# Exploring a minibinder's interface with a JAB domain protein

The target is a JAB domain-containing protein from Nitrososphaerota.

Target sequence: MVAKMIYISRDVVNGMLTYFRSLHPREGILLMRGKVKKDAIYVEQLILPPRPTLAEDFSSFSPYDLPLDLSVLGIAHSHPNGVQKPSLEDLSNFYGRFMVIATYPYRSEADIGVFDREGNRVAFKVI

Starting minibinder: QRTYDVTVEVEQLTSALYKMFVDVDGETFELPAFLQANDKKVTTEAEKKRDGSPLLVTVTLERDGDTVTATVTVRQ

Here is the predicted structure of the unmutated complex.
């Protein structure tokens, strides 16, 4: 299987980090939207989860409440404790093509990790 | 027909991230929204209990040229 390269726009990185920083020390959740091409996936937009499924932390969020939308690439959420690794609970709530975890102090793309369904780190580039 | 005293302030935090501060009869709401450069419109909601029933605030951000306008709807 040929892995696709993941590209995240600078605007998405800045928006994600700013949003999660504004919620600290509470956890935040965002949906990622974009395009899937033959050799690449482009993350272009952030969306707030639908009401009333907005959760104060990730453990109260159910991905089965999300509408079917092929442009939704996955879920991004924050770890205020700074651990850039998915928990077992995070993996049980996996949705879409990949997961993004942003960690305190939310300062740069170094504070962002991308993970597959098995919890393995996946490479990405900011564009 | 119910009337509300509503004020709205809009703060742009990044190129795409906005935060709306809404006051409804003294009850305050903070509503984030993402409006990307290619987006025309986005809607976000917040809810608080007031006097035992939900007070729902809906804010729509709409792009018109270089201007972003917020429209607020209140229901209880």
């Amino acid at each position: 299987m040929v892995a696709k390269m993941i590209y995240i726009s600078r605007d998405v990185v800045n928006g994600m980090l700013t949003y999660f920083r504004s919620l600290h020390p509470r956890e935040g959740i965002l949906l990622m939207r974009g395009k899937v091409k033959k050799d690449a996936i482009y993350v272009e937009q952030l969306i707030l989860p639908p009401r009333p499924t907005l959760a104060e932390d990730f453990s109260s969020f159910s991905p089965y409440d999300l509408p079917l939308d092929l442009s939704v690439l996955g879920i991004a959420h924050s770890h205020p404790n700074g651990v850039q690794k998915p928990s077992l609970e995070d993996l049980s709530n996996f949705y879409g093509r990949f997961m993004v975890i942003a960690t305190y102090p939310y300062r740069s793309e170094a504070d962002i990790g991308v993970f597959d369904r098995e919890g393995n780190r996946v490479a990405f580039k900011v564009i | 027909q119910r009337t509300y005293d509503v004020t709205v302030e809009v703060e742009q935090l990044t190129s795409a991230l906005y935060k709306m501060f809404v006051d409804v009869d003294g009850e305050t709401f903070e509503l984030p929204a993402f409006l990307q450069a290619n987006d025309k419109k986005v809607t976000t909601e917040a809810e608080k209990k007031r006097d035992g029933s939900p007070l729902l605030v809906t804010v729509t951000l709409e792009r018109d040229g270089d201007t972003v306008t917020a429209t607020v709807t209140v229901r209880q």

All structures and binding outcomes described here came from computational prediction, and none was measured experimentally.

## Strand 3 and the adjoining loop

The first variant, Q36N in a binder loop, was predicted to strengthen binding greatly. Q36 had rested against the target's Q45. The asparagine kept that contact and added a hydrogen bond to the backbone of the target's L46, probably because its amide, one carbon closer to the main chain, was better placed. The gain came even though binder S15 lost its hydrogen bond to target D11 and binder P32 lost touch with target L48. This variant became the incumbent, the best design so far.

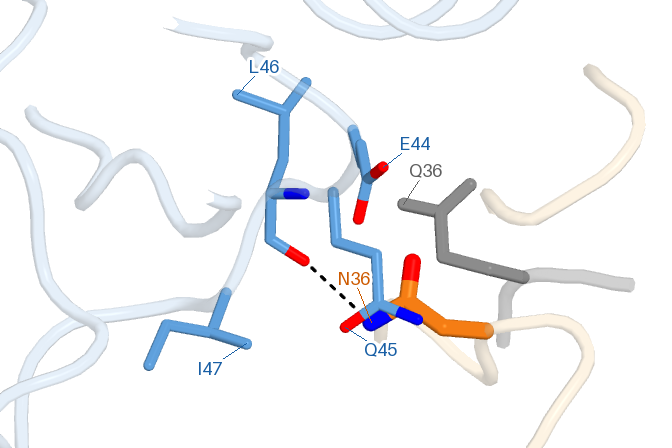
Q36N near target residues E44, Q45, L46 and I47, with the old side chain in gray, the new one in orange and the target's residues in blue. These views use one predicted model apiece and draw its polar contacts as dashes; the text follows the consensus of the predictions, so the two can differ.

F34Q, on the binder's third strand, made the modelled interaction much weaker. The phenylalanine had nestled against the target's G15, Y19, L30, L46 and L48, a largely nonpolar patch where a helix meets strands. With glutamine, the binder could not be placed reliably, suggesting that a polar amide was a poor substitute for the ring.

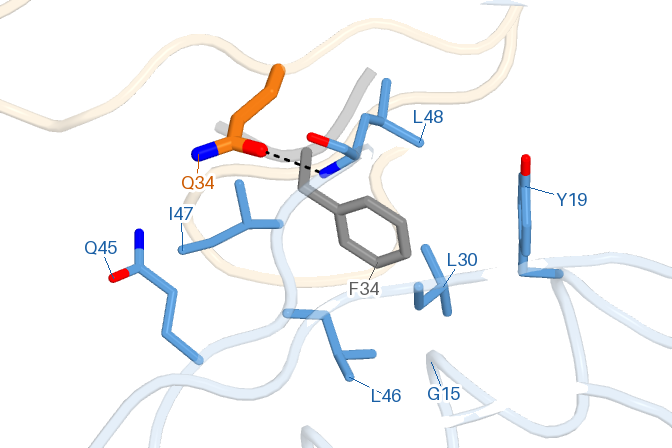
F34Q with target residues G15, Y19, L30, L46 and L48.

With P32F, on the same strand, predicted affinity increased. Proline had touched only the target's Y19, whereas phenylalanine also reached S22 and L23, plausibly burying more of that helix. Binder E30 gained a salt bridge to target R26, while binder F34 lost contact with L48. The new incumbent carried both Q36N and P32F.

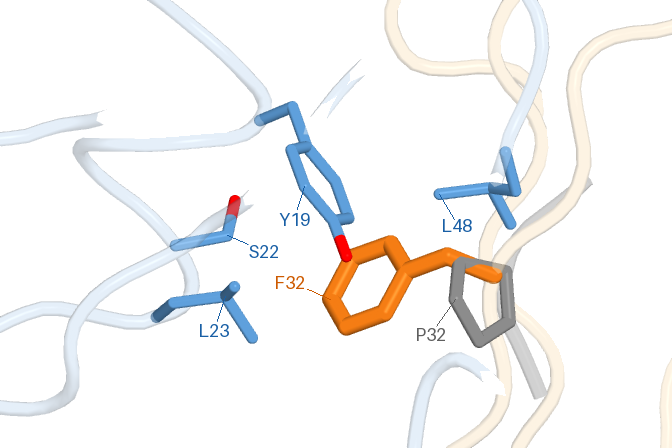
P32F beside target residues Y19, S22 and L23.

## Strands 2 and 4

K49P, on the binder's fourth strand, was predicted to be harmless but brought no advantage. Neither lysine nor proline made a lasting contact with the target. Binder F34 regained target L48, but the incumbent stayed.

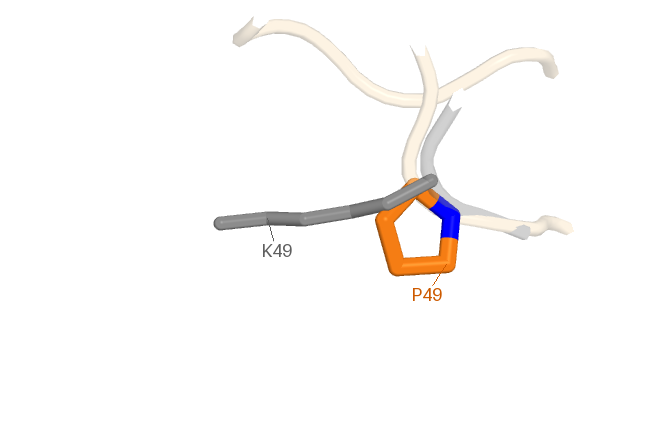
K49P, with no target residue close enough to show.

Predicted affinity also held steady with M20A, on the binder's second strand. Neither residue engaged the target consistently, so trimming the side chain presumably cost no binding surface. Binder F34 again picked up target L48, and the mutation was not kept.

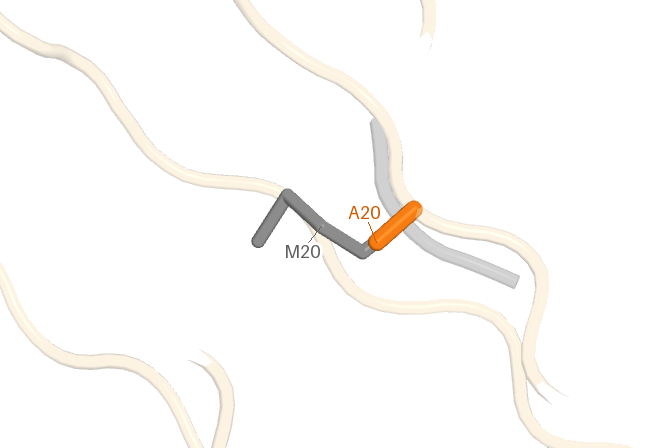
M20A, with no target residue within drawing range.

A46G, on the binder's fourth strand, left the modelled interaction about as strong as before. Alanine had no stable contact with the target, and glycine made none either.

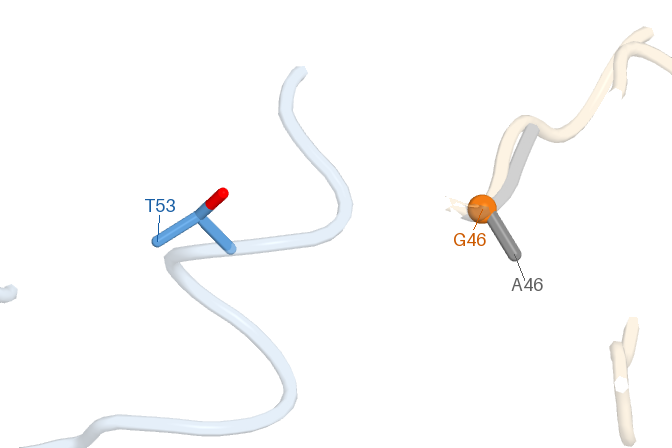
A46G and the target's T53.

L17H, on the binder's second strand, was predicted to destabilize the complex severely. Leucine had lain against T18 and Y19 of the target helix, and with histidine no dependable binding arrangement emerged. The more polar, flat ring probably could not reproduce leucine's nonpolar fit.

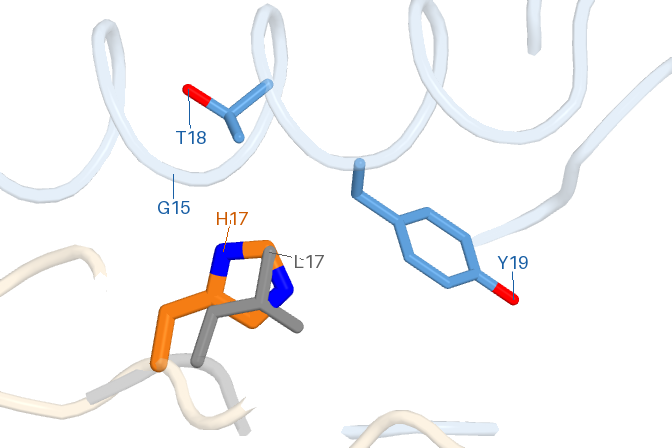
L17H facing target residues G15, T18 and Y19.

E45Y, on the binder's fourth strand, was predicted to be neutral. Glutamate had no steady partner on the target, and tyrosine only grazed the target's T53 and L54, apparently too lightly to matter.

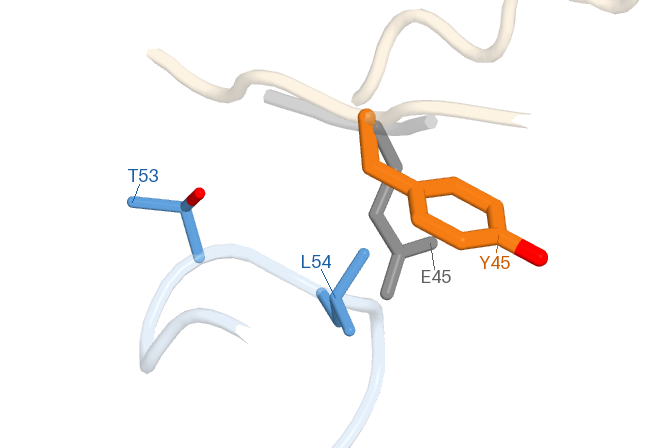
E45Y near target residues T53 and L54.

## Binder positions 34, 45 and 46

F34V was predicted to weaken binding. In the incumbent, F34 touched the target's G15, Y19, L30 and L46, but valine met only L48. Binder T14 also lost contact with target G15. Valine is hydrophobic, yet it seemed too short to span the patch.

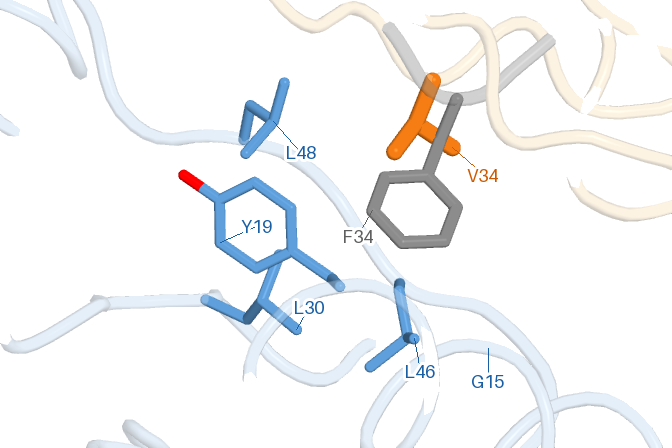
F34V among target residues G15, Y19, L30, L46 and L48.

Predicted affinity was essentially unchanged by E45N. Unlike the binder's original glutamate, asparagine lay against the target's R51 and formed a hydrogen bond with it. A polar contact at the rim competes with water, which may explain why this one did not displace the incumbent.

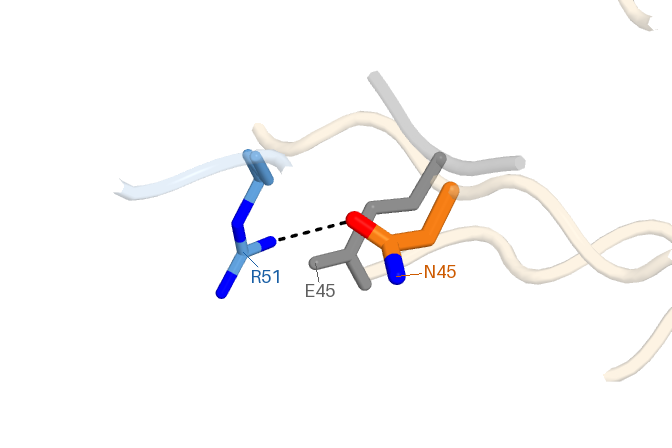
E45N beside the target's R51.

With F34W, predicted affinity decreased sharply. Tryptophan kept the target's G15, L30 and L46 and added I47 and L48, but lost Y19. Binder T14 came away from target G15, while binder S15 recovered its hydrogen bond to target D11. The larger ring may have fitted awkwardly beside the helix, and its wider reach did not compensate.

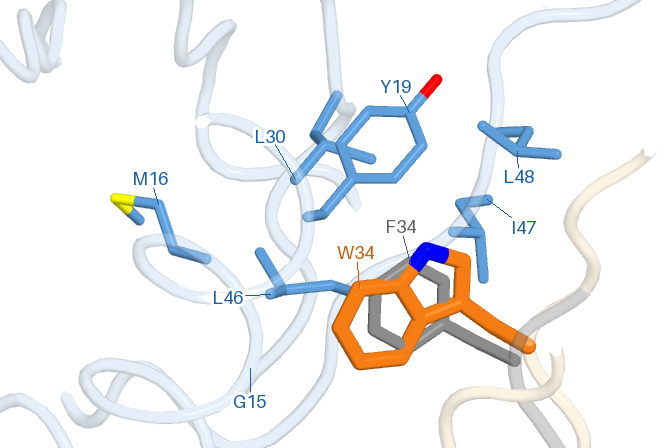
F34W with target residues G15, Y19, L30, L46, I47 and L48.

E45Q made no appreciable difference to predicted binding. The binder's new glutamine leaned on the target's R51, which glutamate had not done, and binder E47 formed a salt bridge with the same arginine. These peripheral contacts did not earn the mutation a place.

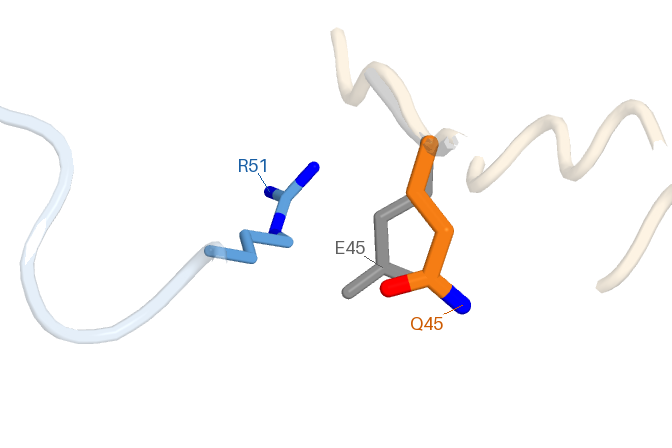
E45Q next to the target's R51.

The modelled interaction got weaker with F34L. Leucine retained the target's L46 and gained I47, but gave up G15, Y19 and L30, and binder T14 again lost target G15. Like valine, it touched the target's strand region without reaching the helix, suggesting that the flat ring mattered beyond its hydrophobicity.

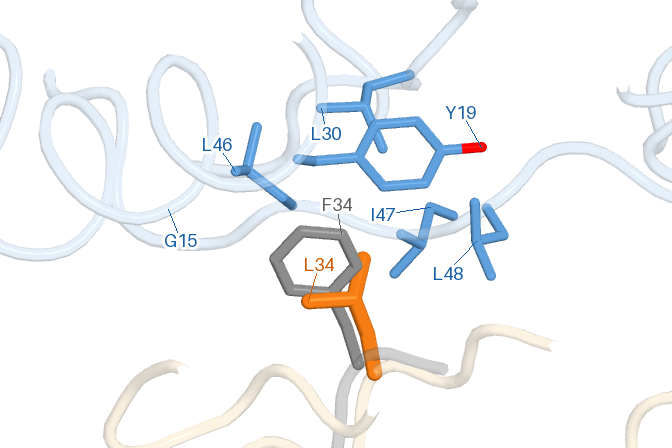
F34L among target residues G15, Y19, L30, L46 and I47.

A46S was predicted to be neither helpful nor harmful. Serine, like the binder's original alanine, found no regular partner on the target. The salt bridge between binder E47 and target R51 appeared here too, again without benefit, and the incumbent remained.

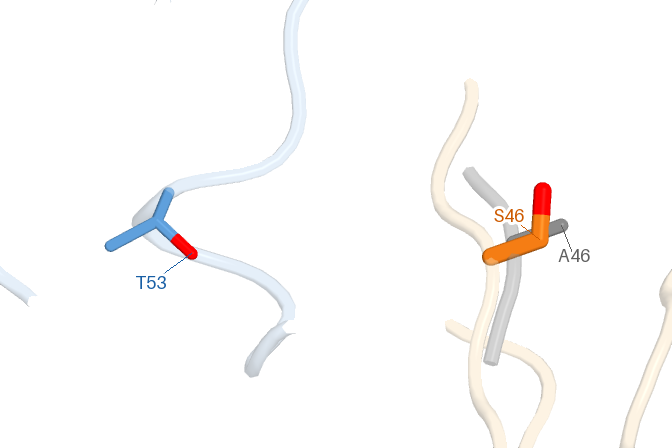
A46S and the target's T53.

## Binder positions 17, 32 and 34

F34Y was predicted to be very harmful. The binder shifted, and tyrosine met the target's D11, V12, Q45 and L46, donating or accepting a hydrogen bond at the V12 backbone. Of phenylalanine's partners, only L46 remained. Binder T14, S15 and L17 found new contacts along the target helix, but T14 lost G15, binder F32 lost L23, and the salt bridge to target R26 broke. The added hydroxyl probably could not be accommodated where the plain ring had sat.

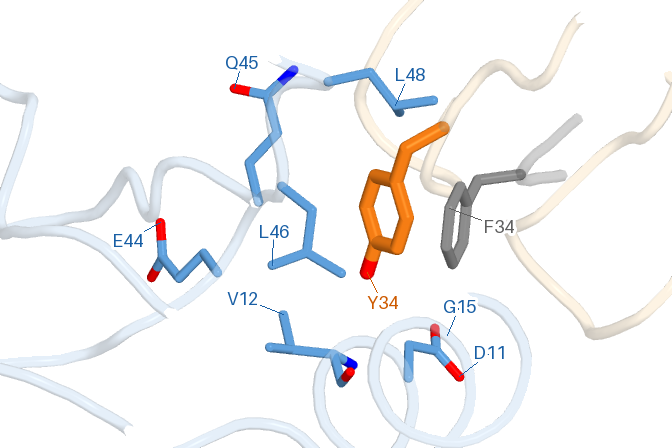
F34Y with target residues D11, V12, G15, Q45 and L46.

Predicted affinity fell steeply with L17V. Valine touched the target's G15 instead of T18 and Y19. Binder T14 lost G15, while binder F34 gained target L48. Taken with the histidine variant, this suggested that the position needed leucine's length and shape as well as its nonpolar character.

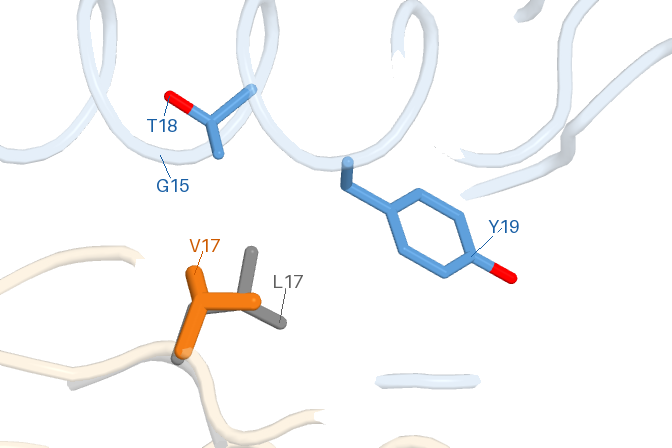
L17V facing target residues G15, T18 and Y19.

F32V was predicted to weaken binding substantially. Phenylalanine had covered the target's Y19, S22 and L23, whereas valine merely brushed Y19 and L48. Binder F34 gained L48, but the salt bridge from binder E30 to target R26 disappeared. Like the original proline, valine seemed too small to reach along the helix.

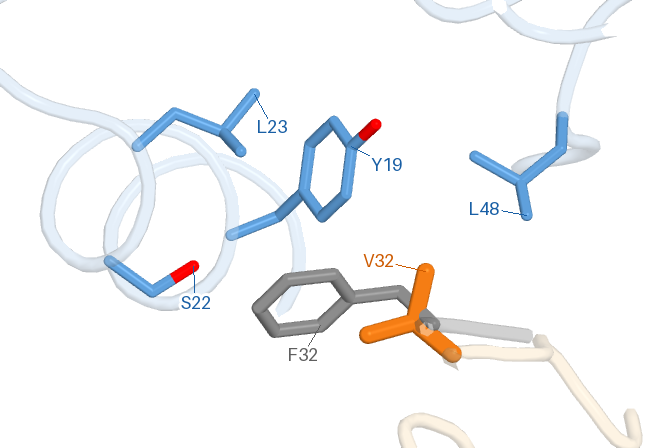
F32V beside target residues Y19, S22, L23 and L48.

F34S made the modelled complex far less stable. Serine lost all of phenylalanine's partners, touching the target's I47 and L48 instead and forming a hydrogen bond to the L48 backbone. The binder shifted: its T14 traded target G15 and T18 for V12 and L46, its S15 bonded to target Q45, and its L17 left target T18. Removing the ring apparently removed an anchor that the new polar contacts could not replace.

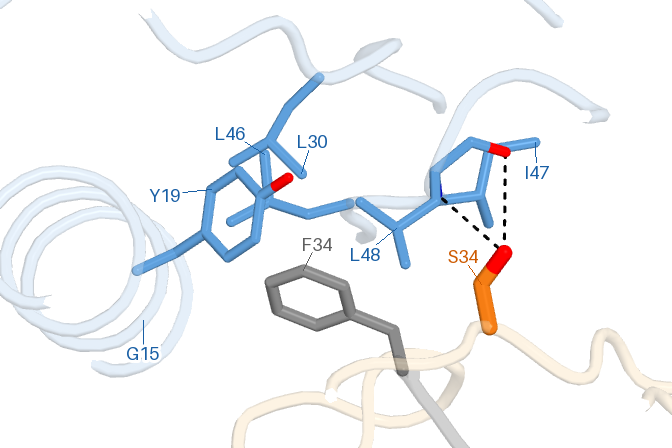
F34S with target residues G15, Y19, L30, I47 and L48.

## The resulting complex

The best design overall carried just Q36N and P32F. It had a confidently modelled interface and was predicted to bind much more strongly than the starting design.

Final minibinder: QRTYDVTVEVEQLTSALYKMFVDVDGETFELFAFLNANDKKVTTEAEKKRDGSPLLVTVTLERDGDTVTATVTVRQ

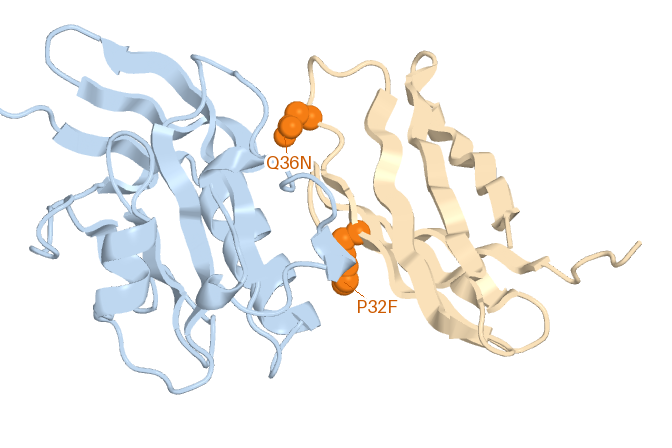
The whole final complex, with the target in pale blue, the binder in pale orange and the side chains that differ from the start as orange spheres.

## What the target wants from a binder

The predictions favor nonpolar side chains fitted closely around the target's Y19, which binder positions 17, 32 and 34 all touched. Position 34 called for phenylalanine, bridging the target's G15 and Y19 to its L30 and L46. Smaller hydrophobic residues weakened predicted binding, and polar residues or bigger rings weakened it greatly. At position 32, phenylalanine reached the target's S22 and L23 and outperformed proline and valine. At position 17, leucine against the target's T18 and Y19 was preferred to histidine or valine.

Around this core, the predictions favor asparagine at binder position 36, where it could hydrogen-bond to the target's L46 backbone. Binder L13 and T14 also lay on the target helix, and binder E30 paired with target R26, though none of the three was mutated.

The mutations tried at binder positions 20, 45, 46 and 49 offered no predicted gain, even when they added contacts with target R51. The main thing to avoid is trading the fit of the three core side chains for extra contacts elsewhere.